# Redesigning a minibinder, mutation by mutation

The target is the carboxymuconolactone decarboxylase-like domain-containing protein from Cytophagales; the sequence shown may be one domain of it.

Target: MRLNILKNGHTFLQKLQFRMIKKMMGEVPGPIAVMSYRRQFFGKHFAPWLNKTMRKMKHWTVGEVELMAAFVSKNNECQYCYGDHVEVAKNVYEEKLIMAIMEDINTADIDDKLKAILQFLQKLTVNPSTLTKDDIAPLREAGLSNEAIQEAVQVCGAFSVINRLADAFDFELSSRPAKVARFLFKNGYGMASVKG

Starting binder: GREAEKKKFEEEMAADLKALQNLIDAALKELENADPNDKKERKEWKKAYKELKRQYKIAKKLFAKVIALEFGDEDNEDELEAEIVKLFQAL

Modelled complex:
């Protein structure tokens, strides 16, 4: 009886939350749904960390971090995450530039630091076991500090988790991609975080 | 239409808040009926009651903010969105 009241209250609150999110976004986004079902792990630990990863970087702008997320997702072949983060990146970059980067990073007309780190993230995403210290030298030559490299690696790690969740649970593409992307761009990733 | 959509949403949220209020009332009743000498039982019901009340207050604020965002004046959309994120985090 007593534990059922607590579970029922939590169940009603989750139902209420999803109703409001669906009103705002058209549907409950798959990452929010998964994080809500695993609140004591994803909501308490992963969601706050994801928000720090995507919004609290010292060496990369929000636009650059979102571009990394889209690029990692492209290289992991995660259609859901690739599509979503291309839409978020469009709040900063022209779509033509984003597509040029995604098509061929080696010929993309972007600054040397961003190009070097994206080339590194491609190998880190697709062939991590083949990395050597020789892969670090181009990053140093481009002027990237250890902290800048570590921040980009953190984005890659976060999206390697999200990409696998999206593919494992077959997340549906957003019915309102521009609205959801603008919300994420403006407000970050903290909405699924659990306090307490 | 839009007015029917708003009314349906308001009715759904009111029913959910009512269900949550019923859980609060049930927790209070269990606390009042608990053996005064069973400190563990009373502590558990008091904790449940307080947490449900806290959640109800936040959910009610969330409801009002989401209504204002989706059906109200859009001049303060950015502020409403930021407040909604904070309220979701607190819930």
């Amino acid at each position: 009886m007593r534990l059922n009241i607590l579970k029922n209250g939590h169940t009603f609150l989750q139902k209420l939350q999803f109703r409001m999110i669906k009103k705002m976004m058209g549907e409950v986004p798959g990452p929010i749904a998964v994080m809500s079902y695993r609140r004591q792990f994803f909501g308490k630990h992963f969601a706050p960390w994801l928000n720090k990863t995507m919004r609290k970087m010292k060496h990369w702008t929000v636009g650059e971090v979102e571009l990394m997320a889209a690029f990692v997702s492209k290289n992991n072949e995660c259609q859901y995450c690739y599509g979503d983060h291309v839409e978020v990146a469009k709040n900063v970059y022209e779509e033509k530039l984003i597509m040029a980067i995604m098509e061929d990073i080696n010929t993309a007309d972007i600054d040397d630091k961003l190009k070097a780190i994206l080339q590194f993230l491609q190998k880190l995403t697709v062939n991590p076991s083949t990395l050597t210290k020789d892969d670090i030298a181009p990053l140093r030559e481009a002027g990237l500090s250890n902290e800048a490299i570590q921040e980009a690696v953190q984005v890659c790690g976060a999206f390697s988790v999200i990409n696998r969740l999206a593919d494992a649970f077959d997340f549906e593409l957003s019915s309102r991609p521009a609205k959801v992307a603008r919300f994420l761009f403006k407000n970050g990733y903290g909405m699924a975080s659990v306090k307490g | 239409g839009r007015e029917a959509e708003k009314k349906k949403f308001e009715e759904e949220m009111a029913a959910d808040l009512k269900a949550l209020q019923n859980l609060i009332d049930a927790a209070l009743k269990e606390l009042e009926n608990a053996d005064p000498n069973d400190k563990k039982e009373r502590k558990e019901w008091k904790k449940a009651y307080k947490e449900l009340k806290r959640q109800y207050k936040i959910a009610k604020k969330l409801f009002a903010k989401v209504i204002a965002l989706e059906f109200g004046d859009e001049d303060n959309e950015d502020e409403l969105e930021a407040e909604i994120v904070k309220l979701f985090q607190a819930l």

The structures and effects described here are all computed by a model: likely, but not verified by experiment.

## L20D/L23H/E81H/A90G

Q: The starting design is the first reference, replaced only when a step beats it. On the binder's helix 1, Leu20 lies close to the target's Leu13 with little contact, and Leu23 rests against Asn8 and Phe12. On helix 3, Glu81 touches Phe183, forms a salt bridge with Lys186 and hydrogen-bonds to Asn187, while Ala90 has no lasting contact. What happens when all four change together?

A: Predicted binding is greatly reduced, and the reference stays. The model settles on no reliable placement, so no new contacts can be described. One likely factor is the loss of Glu81's negative charge opposite Lys186, but the four mutations cannot be separated.

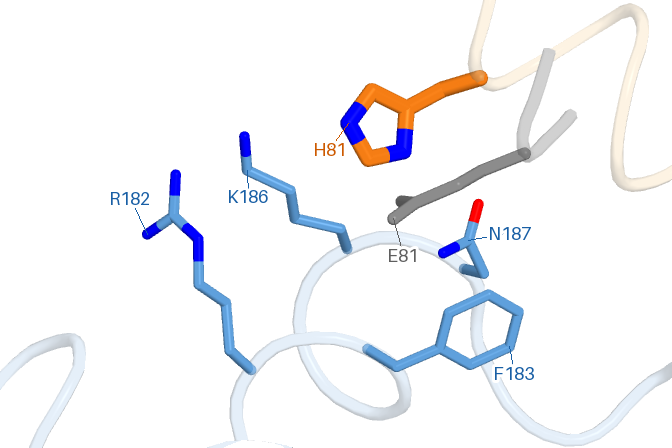
Close-up of E81H, with the old side chain gray, the new one orange, and the target's Arg182, Phe183, Lys186 and Asn187 blue. Dashes in these pictures mark polar contacts in a single prediction; the description keeps to bonds found in a majority of the models.

## V85W

Q: Val85, on the binder's helix 3, is a small nonpolar residue touching the target's Phe183 and Asn187. Does a large aromatic side chain do better here?

A: Computed binding goes down sharply, so Val85 stays in the reference. The model finds no dependable position for the variant. Since this mutation is alone, the result belongs to it, and tryptophan is probably too bulky for a spot that valine fits.

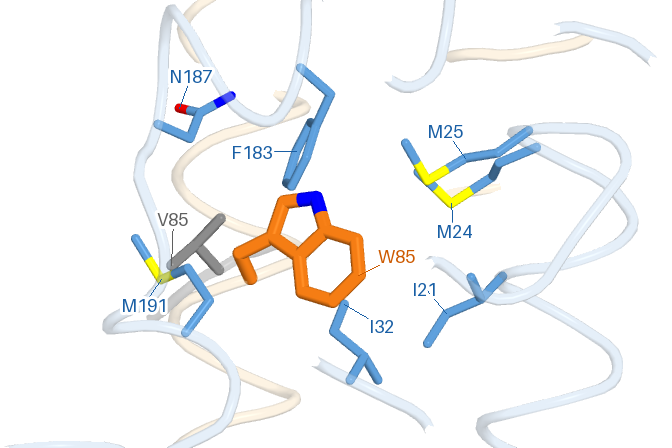
Close-up of V85W beside the target's Ile21, Met24, Met25, Ile32, Phe183, Asn187 and Met191.

## E5W

Q: Near the start of the binder's helix 1, Glu5 makes a salt bridge with the target's Lys23. Can tryptophan, large and uncharged, take its place?

A: Much weaker predicted binding follows, and the reference keeps Glu5. Again the model offers no trustworthy pose. Tryptophan cannot replace the charge pairing with Lys23, which may account for part of the loss.

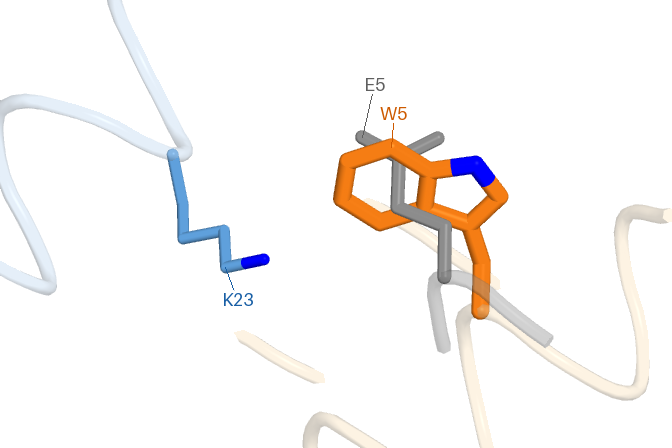
Close-up of E5W beside the target's Lys23.

## M13P/L20K/L23F/E44S

Q: Three of these mutations fall on the binder's helix 1. Met13 contacts the target's Leu16, Arg19 and Met20, Leu20 lies near Leu13, and Leu23 touches Asn8 and Phe12. The fourth, at Glu44 on helix 2, replaces a residue with no steady target contact. How does the set fare?

A: Predicted binding is far weaker, and none of the four is carried forward. No confident placement emerges. Proline is a poor fit inside a helix, so M13P is a plausible culprit, though the step does not isolate it.

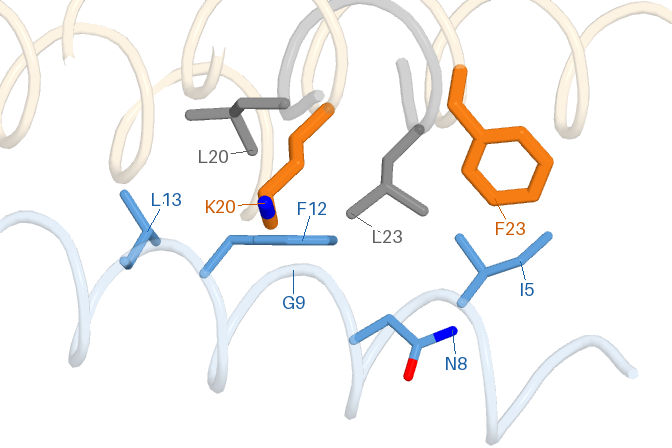
Close-up of L23F and L20K, with the variant laid onto the earlier design's pose, beside the target's Ile5, Asn8, Gly9, Phe12 and Leu13.

## A48Y

Q: Ala48, on the binder's helix 2, just reaches the target's Leu6. What might a tyrosine add, with its aromatic ring and hydroxyl group?

A: Predicted binding is clearly improved, and Tyr48 enters the reference. It now touches Ile5 and Leu6 and hydrogen-bonds to the backbone of Ile5. The likely reason is that tyrosine offers more surface than alanine, plus a polar group.

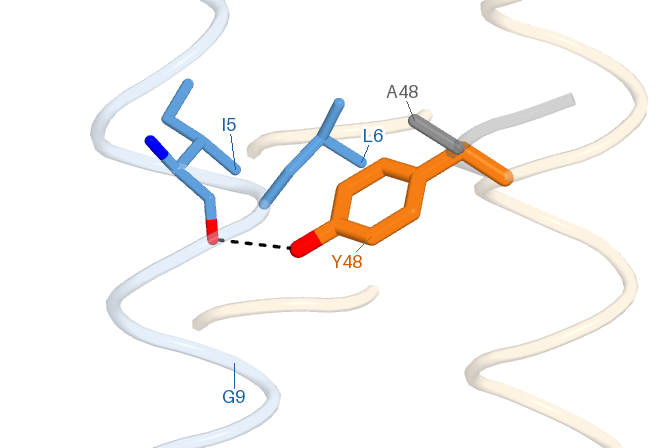
Close-up of A48Y beside the target's Ile5, Leu6 and Gly9.

## L23M/P36K/F71Y

Q: In the current reference, Leu23 on the binder's helix 1 rests on the target's Phe12, and Phe71 on helix 2 lies against Lys23. Pro36 sits in a loop without steady target contact. Do these three mutations help as a group?

A: Computed binding goes up plainly, and all three join the reference. Met23 keeps Phe12 and adds Gly9, while Tyr71 keeps its contact with Lys23 and gains a hydrogen bond to it. Lys36 still meets nothing on the target, and Glu70 loses its contact with Met24. Tyrosine's added hydroxyl may help, but the credit cannot be divided.

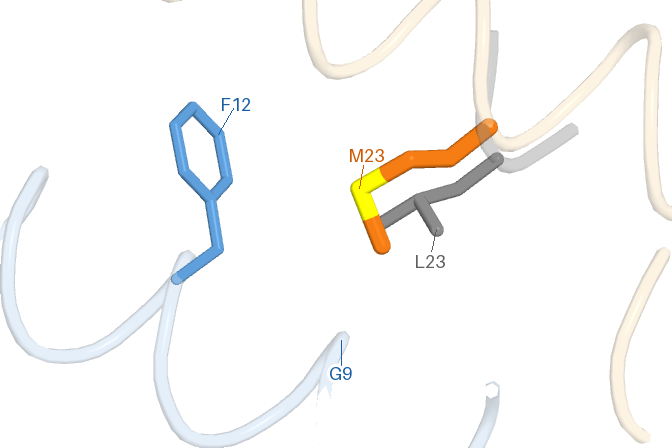
Close-up of L23M beside the target's Gly9 and Phe12.

## A19S

Q: Ala19, on the binder's helix 1, touches the target's Phe12. Does adding one small hydroxyl group matter?

A: Predicted binding is essentially unchanged, so the reference keeps alanine. Ser19 still touches Phe12, while Val85, elsewhere, loses contact with Met191. The two side chains are similar in size, which probably explains the small effect.

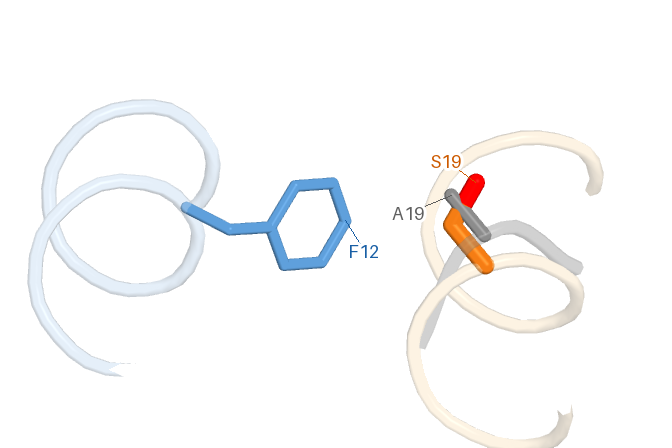
Close-up of A19S beside the target's Phe12.

## D16F/Y48V/Q89D

Q: Asp16, on the binder's helix 1, touches the target's Phe12 and Leu16 and forms a salt bridge with Arg19. Tyr48 holds its contacts with Ile5 and Leu6 and its hydrogen bond to Ile5's backbone. On helix 3, Gln89 hydrogen-bonds to the backbone of Gly190 and also touches Lys195. What if all three are replaced?

A: Predicted binding is reduced, and the reference is unchanged. The binder shifts to a different pose. Phe16 gathers nonpolar contacts with Gly9, Phe12 and Leu13 but gives up the salt bridge, Val48 has no steady contact, and Asp89 only grazes Lys195. The lost polar interactions probably cost more than the new phenylalanine contacts return, though the shift blurs each mutation's share.

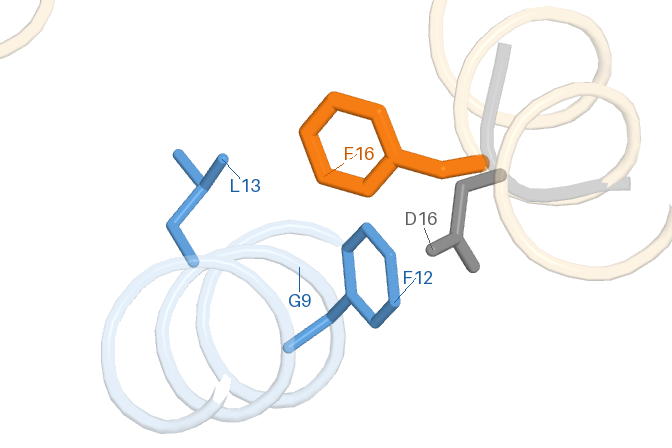
Close-up of D16F, with the old binder laid onto the new pose, beside the target's Gly9, Phe12 and Leu13.

## F88M

Q: Phe88, on the binder's helix 3, contacts the target's Gln17, Ile21 and Met191. Can methionine, nonpolar but not aromatic, fill the same role?

A: Computed binding stays about the same, so phenylalanine remains in the reference. Met88 keeps all three contacts, and its backbone hydrogen-bonds to Gln17. Elsewhere Phe63 gains Leu16 and Met20 and Asp78 gains Lys186, while Asp16 loses Leu16 and Gln89 loses Gly190. The site seems to need a nonpolar side chain more than an aromatic ring.

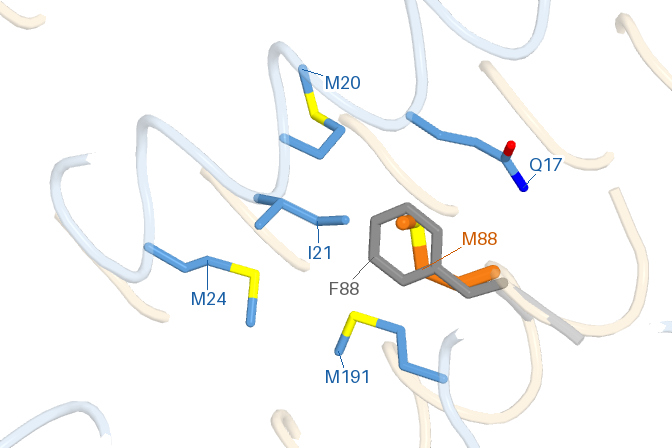
Close-up of F88M beside the target's Gln17, Met20, Ile21, Met24 and Met191.

## E12N/M13D/M23V/L62E

Q: On the binder's helix 1, Glu12 lies against the target's Arg19, Met13 touches Leu16, Arg19 and Met20, and Met23 touches Gly9 and Phe12. Leu62, on helix 2, rests on Met20. How do these four mutations work together?

A: Predicted binding drops steeply, and the reference stays put. The model gives no pose worth reading for contacts. M13D and L62E both place negative charge where nonpolar side chains had met Met20, a likely but unisolated cause.

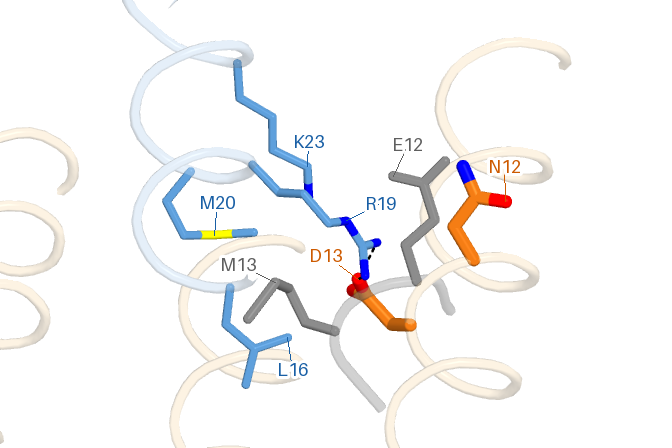
Close-up of M13D and E12N beside the target's Leu16, Arg19, Met20 and Lys23.

## L20M/Q55R/E70D/I84A

Q: Leu20, on the binder's helix 1, lies at the edge of the target's Phe12. On helix 2, Gln55 touches Leu13, and Glu70 touches Lys23 and pairs with Lys179. Ile84, on helix 3, rests on Met24. Is this mixed set an advance?

A: No; predicted binding is weaker, and none of it is kept. Met20 makes fuller contact with Phe12 and Arg55 holds Leu13, but Asp70 loses the salt bridge to Lys179 and Ala84 has only slight contact with Met24. Met13 also loses Arg19 and Met20. The shorter Asp70 and smaller Ala84 probably reach less well, though neither is tested alone.

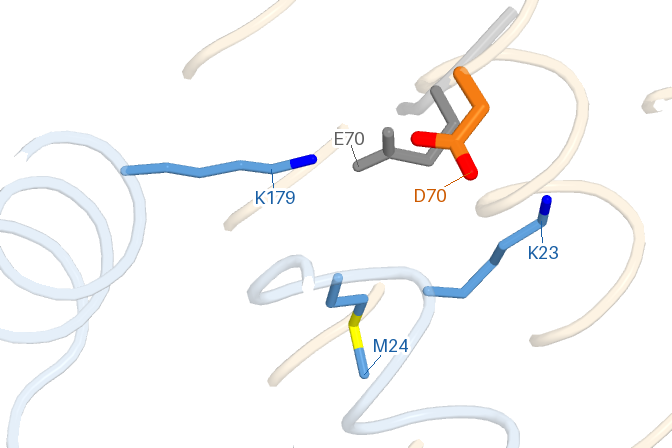
Close-up of E70D beside the target's Lys23, Met24 and Lys179.

## E41R/F63L/L69Q/F88Y

Q: On the binder's helix 2, Glu41 forms a salt bridge with the target's Arg2, Phe63 slightly touches Met20, and Leu69 rests on Met24. Phe88, on helix 3, keeps its contacts with Gln17, Ile21 and Met191. What do the four mutations do?

A: They leave predicted binding greatly reduced, and the reference stands. No reliable pose is found. E41R sets positive charge against Arg2, and L69Q puts a polar group near Met24; either could contribute.

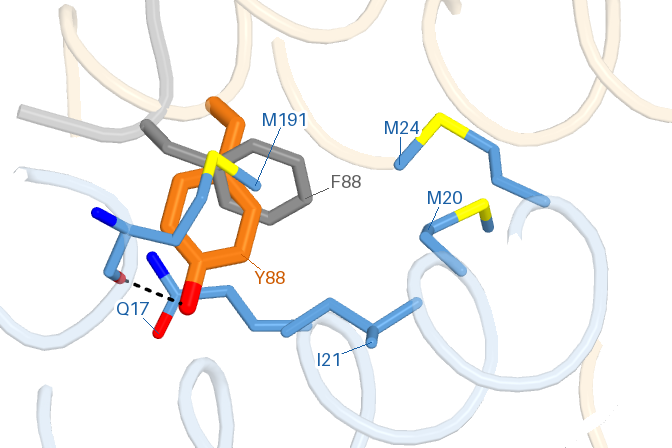
Close-up of F88Y beside the target's Gln17, Met20, Ile21, Met24 and Met191.

## M13V/F63E/K86N/F88M

Q: Met13 touches the target's Leu16, Arg19 and Met20, Phe63 lies at the margin of Met20, and Phe88 has its familiar contacts. Lys86, on the binder's helix 3, has no steady target contact. Here F88M returns with three companions. Does the company matter?

A: Predicted binding is clearly improved, and all four mutations enter the reference. Val13 keeps only Met20, Glu63 remains marginal, and Asn86 still touches nothing. Met88 contacts Gln17, Met20, Ile21 and Met191, with its backbone hydrogen-bonded to Gln17. F88M alone made no difference, so the gain probably depends on the companions or the combination; the contacts do not show which.

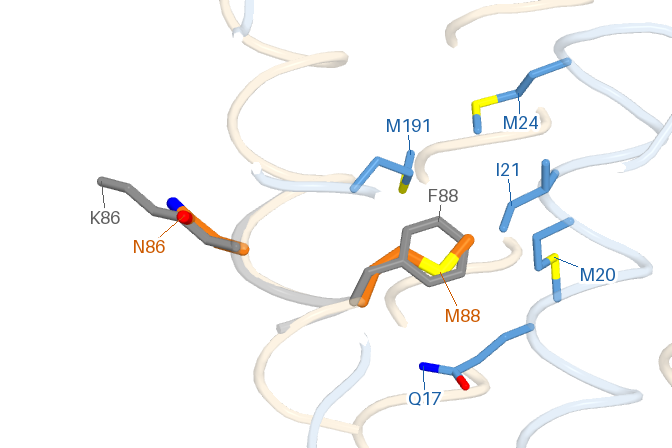
Close-up of F88M and K86N beside the target's Gln17, Met20, Ile21, Met24 and Met191.

## E70K

Q: Glu70, on the binder's helix 2, touches the target's Met24 and forms a salt bridge with Lys179. What does reversing its charge do?

A: Computed binding goes down sharply, and the reference keeps Glu70. Lys70 has no steady target contact, and Ala59 and Leu62 lose their contacts with Leu16 and Met20. Like charges repel, so a lysine facing Lys179 is the probable problem.

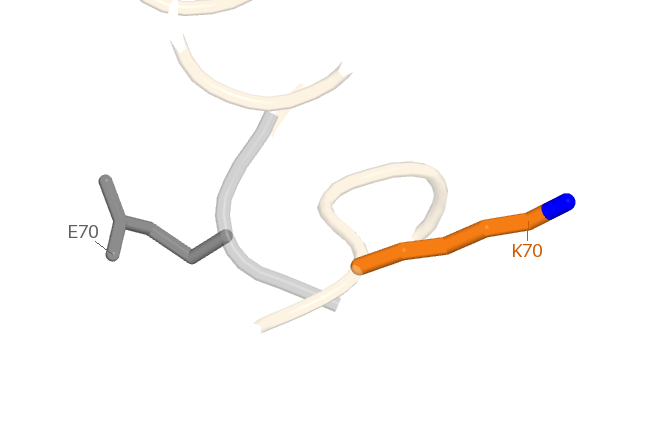
Close-up of E70K, with the old binder laid onto the new pose and no target residue close enough to be drawn.

## F9W/L20K/A59L/E77K

Q: Phe9, on the binder's helix 1, touches the target's Arg19, Met20 and Lys23, while Leu20 sits by Phe12. Ala59, on helix 2, rests on Leu16, and Glu77, on helix 3, lies near Lys186. Can all four change at once?

A: Predicted binding is far weaker, and the reference is retained. The model gives no confident pose. E77K brings positive charge near Lys186, and F9W and A59L add bulk at contact sites; the step cannot rank these possible causes.

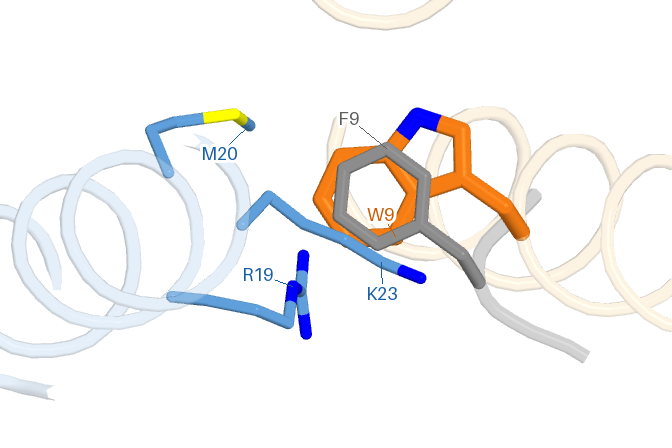
Close-up of F9W beside the target's Arg19, Met20 and Lys23.

## The final design

The reference left standing is the best design overall, with far stronger predicted binding than the start. It carries A48Y, L23M/P36K/F71Y and M13V/F63E/K86N/F88M.

Final binder: GREAEKKKFEEEVAADLKALQNMIDAALKELENADKNDKKERKEWKKYYKELKRQYKIAKKLEAKVIALEYGDEDNEDELEAEIVNLMQAL

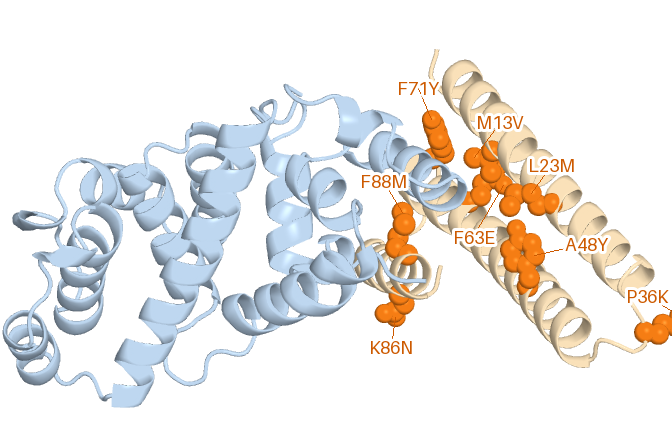
The whole final complex, target pale blue and binder pale orange, with the side chains that differ from the start shown as orange spheres.

## What this target wants from a binder

The predictions favor a nonpolar core ringed by acidic residues. Phe9, Val13, Leu62, Val66, Leu69, Ile84 and Met88 meet the target's nonpolar patch around Met20, Met24 and Ile21. Charged or polar replacements at 13, 62 and 69 appear only in failing groups, so avoiding them is sensible but not proven. Position 88 accepts phenylalanine or methionine equally well when tested alone. Position 85 calls for something small like valine, not tryptophan.

Around that core, the target's lysines and arginines favor negative charge: Asp16 and Glu12 opposite Arg19, Glu70 opposite Lys179, and Asp78 and Glu81 opposite Lys186. The evidence is firmest at 70, where lysine alone is strongly unfavorable. Glu5 also looks worth keeping against tryptophan, although its salt bridge is not among the final design's listed contacts.

Near Phe12, small Ala19 and flexible, nonpolar Met23 serve well. Tyr48 helps when introduced alone, yet its contacts are not listed in the final model either, so its continuing role is uncertain. Tyr71 pairs contact and a hydrogen bond at Lys23, and Gln89 reaches Gly190's backbone. Above all, the predictions favor avoiding added positive charge beside the target's basic residues and excess bulk at tight contacts.